Editing a minibinder against a bacterial DUF1572 protein

The target is a bacterial DUF1572 domain-containing protein, or possibly one domain of it. Its binding site is a mostly helical surface that mixes hydrophobic side chains with polar and charged ones.

Target sequence: MNAGHVFLEDARAQFKKYKNMAERAMAQVSDEDLFREATESGNSMAIIAKHMAGNMCSRWTDFLTTDGEKETRNRDDEFEMEPNWSRKDVLAYWETGWERLFEAVNPLMPSDLARTVTIRGEDHLVLVAISRQLTHYASHVGQIILLARSFTGKDWESLSIPRGQSEEFNAQYWGSRKASRPDFQA

The starting binder, 68 residues long: QSEVEQLLAQKHRLMAQLMAVFGGFDDDGDDAAAAAASSADNEARRDDLMEQIEQVMRQLEAEVLKDQ

All structures and binding outcomes here come from a computer model, and none is measured. Each mutant is built on, and compared with, the current lead, which at first is the starting binder. Edited positions always belong to the binder.

1. How do E5->D and K11->Y together rate as a change to binding? Harmful, the model predicts. Both sit in helix 1. D5 grazes the target's V6, as E5 does. K11 only brushes the target's S131 and L134, whereas Y11 lies against Q14 and hydrogen-bonds to Y18. However, the binder moves, and its L8 and M15 lose hydrophobic contacts, which may outweigh that bond. Both edits are dropped.

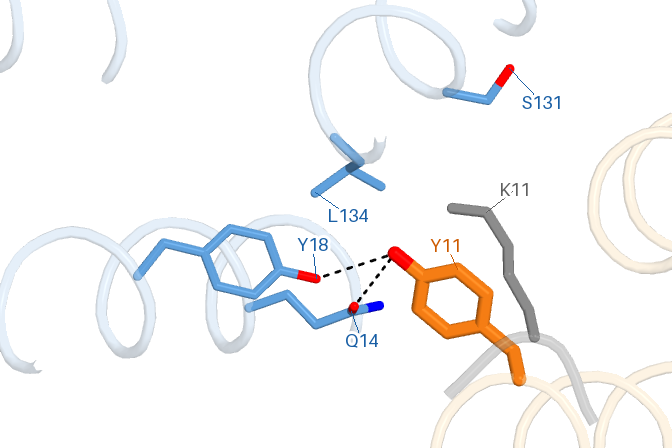
K11->Y beside the target's Q14, Y18, S131 and L134, with the old side chain gray, the new one orange and target residues blue. In every panel, a dashed line is a polar contact in that particular model; the text counts only contacts that most of the models share.

2. Is binding lost with E61->K and V64->F? Yes, predicted binding declines sharply. In helix 3, K61 keeps the glutamate's contact with the target's L125, while F64 spreads from L127 onto L113 and A114. The binder repositions, L65 leaves the target's A114, and Q68 loses its hydrogen bond to the target's P110 backbone. The ring may crowd its neighbors, though the charge reversal could also contribute. Neither edit stays.

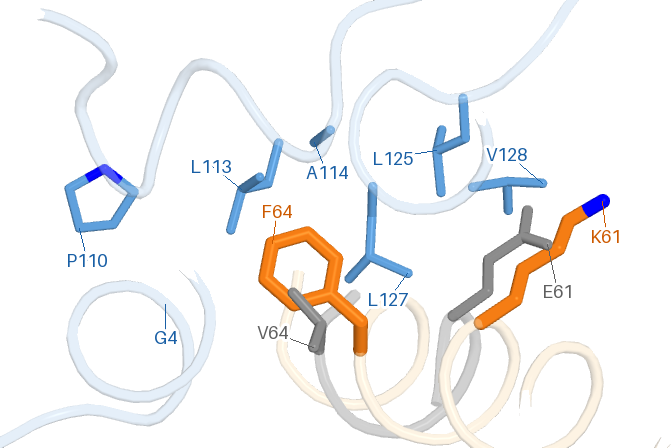
V64->F and E61->K with target residues including L113, A114, L125 and L127.

3. Is the mutant with M19->S and D67->T predicted to strengthen or weaken binding? To weaken it greatly. M19, in helix 1, nestles among the target's Y18, M21, A138 and V141. Serine offers only a hydrogen bond to the A138 backbone, probably a poor trade for that hydrophobic filling. In the tail, T67 touches the target's A3 but lacks the aspartate's bond to its backbone, so the blame may be shared. The current lead stands.

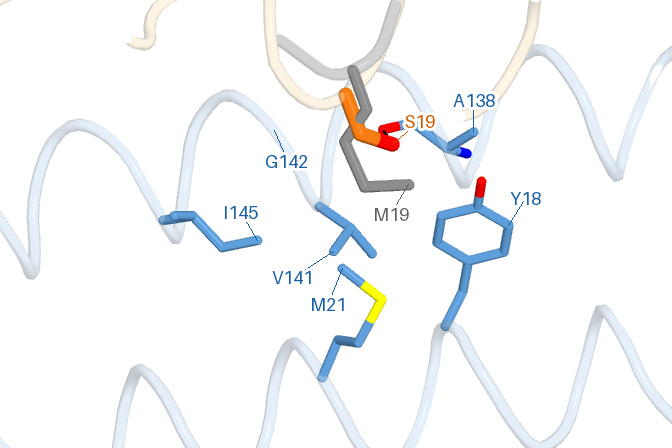
M19->S among target residues including Y18, M21, A138 and V141.

4. How would D31->Q and D67->L change engagement with the target? They are expected to weaken it severely. D31, in helix 2, forms a salt bridge with the target's R149, which neutral glutamine hardly reaches. L67 rests on the target's A3 without the backbone hydrogen bond. The binder also shifts, breaking the bridge from its E54 to the target's R132. Any of these polar losses could matter, and the mutant is discarded.

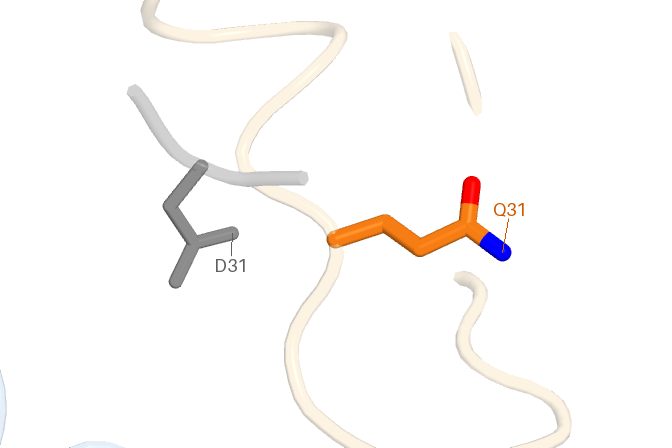
D31->Q, with the old binder laid onto the new pose and no target residue near enough to draw.

5. Would E5->N compromise the binder's hold? Yes, it is predicted to loosen. Old and new side chains both just skim the target's V6, so local contacts do not explain this. The binder resettles: its Q1 and L60 gain contacts, while L8, F22 and M57 each give some up. Even a peripheral edit can apparently disturb distant packing. E5 stays.

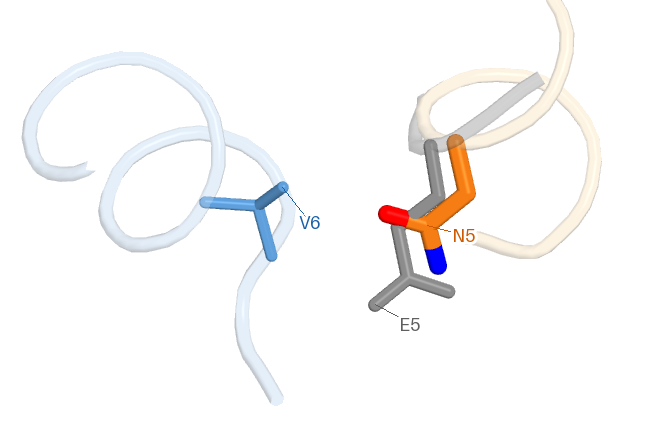
E5->N next to the target's V6.

6. How does the pair H12->S and L65->M rate? Very harmful, by prediction. H12, in helix 1, hydrogen-bonds to the target's D10 and lies against D10 and Q14. The shorter serine retains only a faint touch on Q14. M65 meets the target's A114 just as leucine does, which makes the histidine the likelier cause, although neither edit is tested alone. Both are set aside.

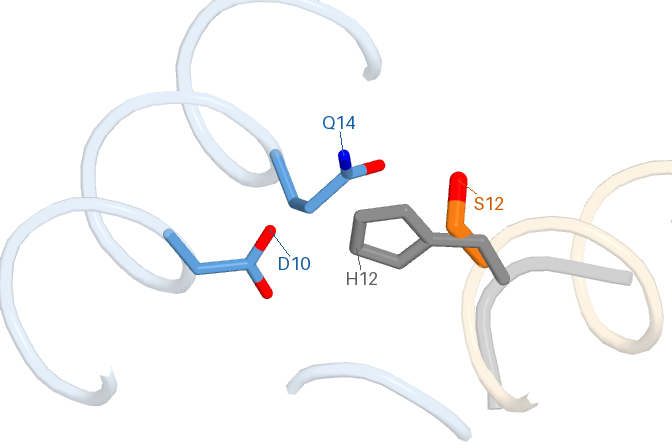
H12->S with the target's D10 and Q14.

7. Is binding lost with M15->T? No, the model predicts a gain. In helix 1, M15 presses against the target's Y18, L134 and T135, whereas threonine only lightly meets Y18 and A138. The binder's I53 now reaches T135. Perhaps the smaller residue lets the helices seat more comfortably, though the contacts alone do not account for the improvement. This mutant becomes the current lead.

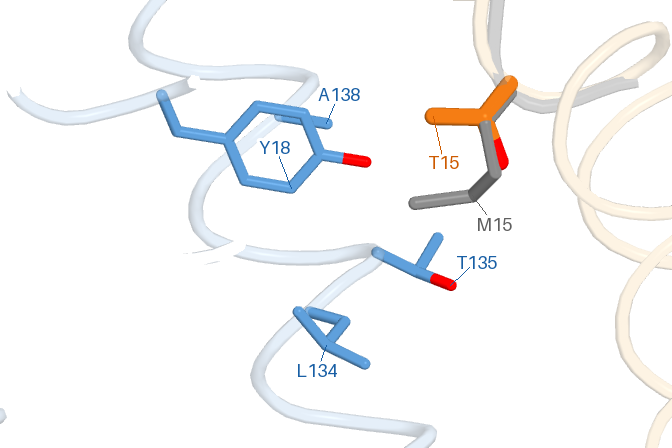
M15->T near the target's Y18, L134, T135 and A138.

8. Is the V64->A mutant predicted to bind more strongly or more weakly? Far more weakly, and the model cannot place it reliably. In the current lead, V64 sits against the target's A3 and L127. Alanine is probably too small to anchor this end of helix 3. Since the phenylalanine mutant also fares badly, the position may need a closely matched size. V64 is retained.

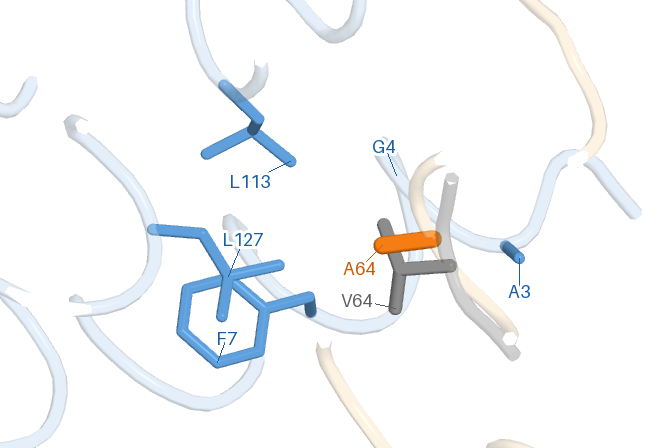
V64->A with target residues including A3, F7 and L127.

9. How would E5->M and L65->K change engagement? It is predicted to fall steeply. M5 makes fuller contact with the target's V6, but K65 gives up leucine's place on A114 and finds no lasting partner. A charged side chain plausibly suits that nonpolar spot poorly. As the binder moves, its K11 gains hydrogen bonds to the target's S131 and T135, while its V4 and L8 lose contacts. Neither edit is kept.

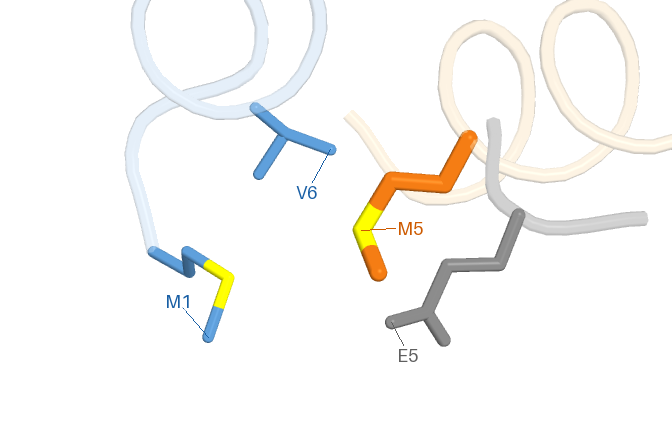
E5->M beside the target's M1 and V6.

10. Would D28->N compromise the hold? Unlikely, as predicted binding stays about the same. This loop position has no consistent contact with the target as either aspartate or asparagine. The binder shifts, but the charge here appears dispensable. The current lead is unchanged.

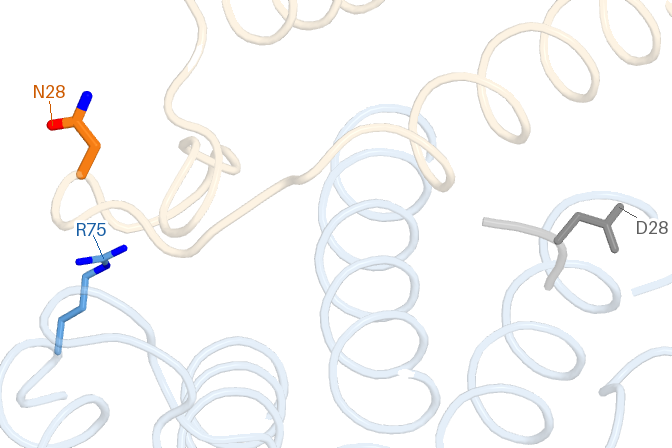
D28->N and the target's R75, with the old binder laid onto the new pose.

11. How does E54->L rate? Strongly harmful, according to the model. E54, in helix 3, makes a salt bridge with the target's R132. Leucine cannot pair with that charge and scarcely contacts it. The binder's M57 also leaves the target's V128, and its G23 loses a backbone hydrogen bond to the target's G142. Putting a hydrophobic group beside the arginine seems to unsettle more than one spot. E54 stays.

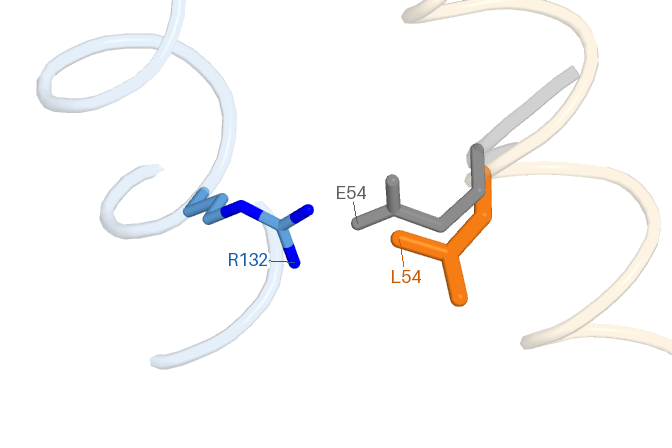
E54->L facing the target's R132.

12. Is binding lost with K11->E and D28->F? Yes, it is predicted to decline. F28, like the aspartate, stays clear of the target. E11 replaces a lysine that skims the target's S131, L134 and T135, and brings a negative charge near the target's D10. Repulsion is a plausible cause, and as the binder moves, its L8 comes off the target's V6 and F7. Both edits are rejected.

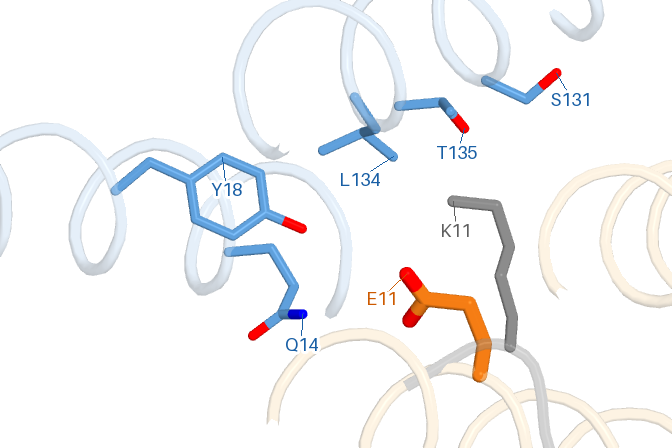
K11->E with the target's Q14, Y18, S131, L134 and T135.

13. Is the L8->V mutant predicted to strengthen or weaken binding? To weaken it markedly. From helix 1, L8 covers the target's V6, F7 and D10. The shorter valine misses F7, and the binder's H12 loses its hydrogen bond to D10. New contacts from helix 3 and the tail do not compensate, suggesting that leucine's reach matters. L8 remains.

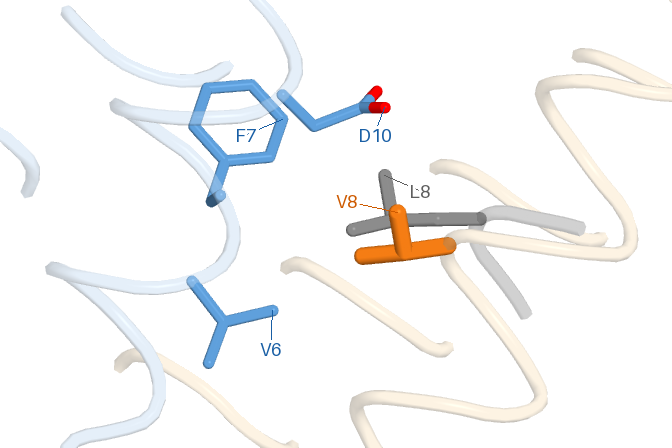
L8->V against the target's V6, F7 and D10.

14. How would K11->R and F22->I change engagement? They are predicted to strengthen it. Where lysine makes only glancing contacts, R11 forms a salt bridge with the target's D10 and a hydrogen bond to S131, helped presumably by its broad, positively charged tip. I22, late in helix 1, keeps phenylalanine's contacts with the target's S139, G142 and Q143. Arginine offers the clearer explanation, but neither edit is isolated. Both join the current lead.

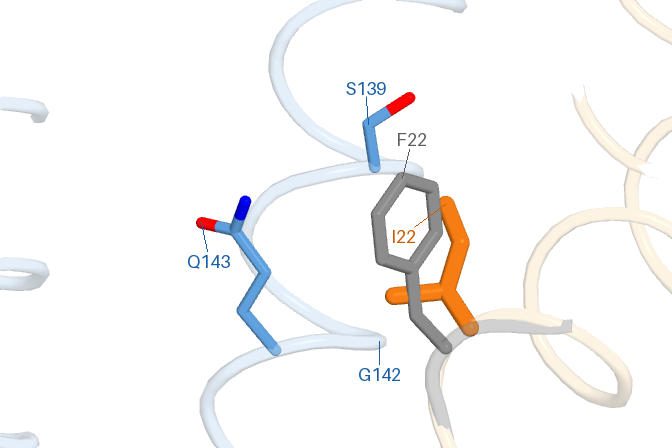
F22->I over the target's S139, G142 and Q143.

15. Would D27->E and M57->Q compromise the hold? Probably not, since the prediction changes little. The loop residue trades a slight touch on the target's R181 for a hydrogen bond from its backbone to S160. In helix 3, M57 contacts the target's V128, S131 and R132, while Q57 keeps S131 and hydrogen-bonds to T135. The binder's E54 loses its salt bridge, but its R58 also moves away from the target's similarly charged R132. Gains and losses may cancel, and neither edit is adopted.

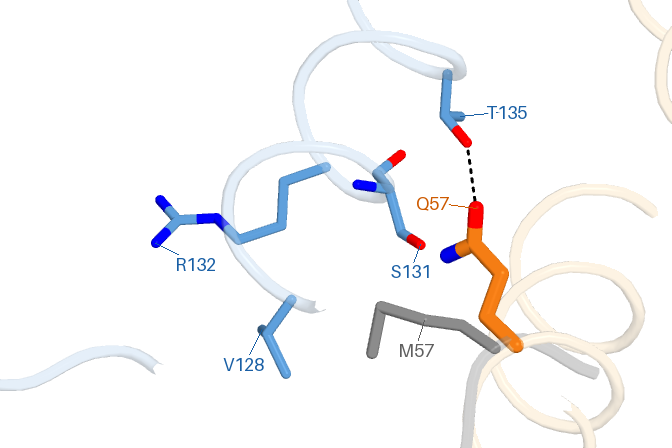
M57->Q with the target's V128, S131, R132 and T135.

16. How do F25->L and E51->Q rate? Neutral, the model suggests. F25, in the loop after helix 1, leans on the target's I145 and R149, and leucine keeps only R149. Position 51, in helix 3, does not engage the target in either form. The I145 contact therefore looks expendable. The current lead stands.

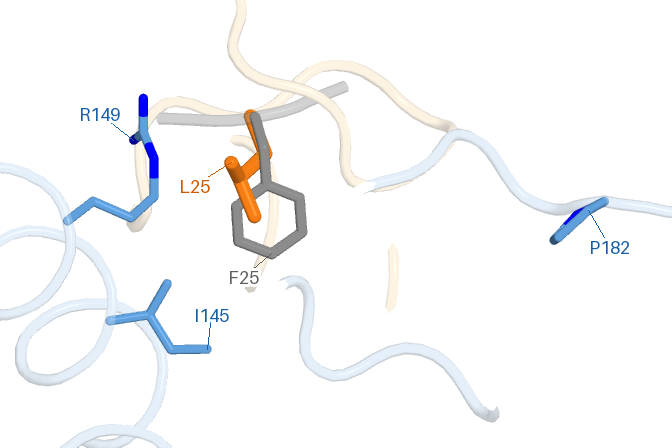
F25->L near the target's I145, R149 and P182.

17. Is binding lost with F25->Y? No, it is predicted to be preserved. Tyrosine's ring meets the target's I145 and R149 as phenylalanine's does, and the added hydroxyl brings no evident benefit. F25 stays.

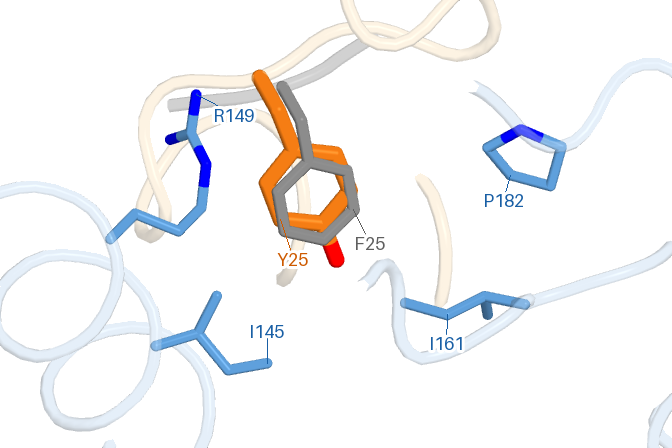
F25->Y with the target's I145, R149, I161 and P182.

The best design overall is mutant 14, which carries K11->R, M15->T and F22->I. It is predicted to bind far better than the starting binder, and its interface is modelled with confidence.

Its sequence: QSEVEQLLAQRHRLTAQLMAVIGGFDDDGDDAAAAAASSADNEARRDDLMEQIEQVMRQLEAEVLKDQ

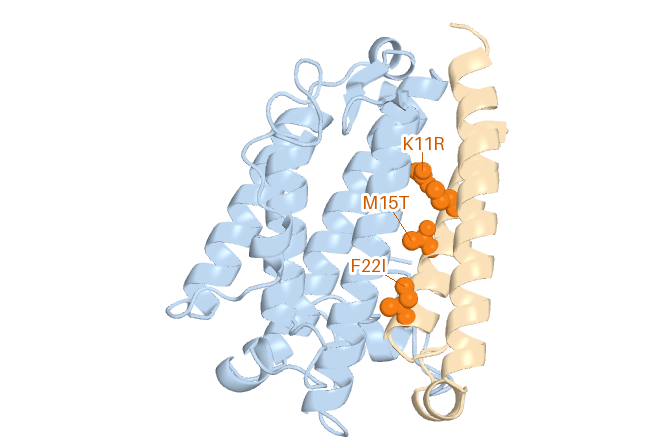
The final complex, with the target pale blue, the binder pale orange and side chains that differ from the start as orange spheres.

For this target, the predictions favor hydrophobic side chains of matched size along binder helices 1 and 3. Leucine at 8 reaches the target's F7, and valine at 64 fits against L127. Paired edits also suggest keeping methionine at 19 for the patch around the target's Y18 and V141, and a nonpolar residue at 65 beside A114. Position 15 does better with threonine than with methionine.

Among polar residues, the predictions favor arginine at 11 and histidine at 12 around the target's D10, though both are judged from paired edits. Glutamate is preferred to leucine at 54, opposite the target's R132, even if the salt bridge itself can be lost in another mutant without net cost. Isoleucine serves at 22, position 25 accepts several large side chains, and 27, 28, 51 and 57 tolerate some change.

The predictions argue against shrinking residue 8, 19 or 64, placing a negative charge near the target's D10, and casually replacing the binder's E5, D31 or D67. They also caution against chasing extra contacts with bulk, since the mutants with new aromatic rings at 11 and 64 gain contacts locally yet are predicted to bind worse.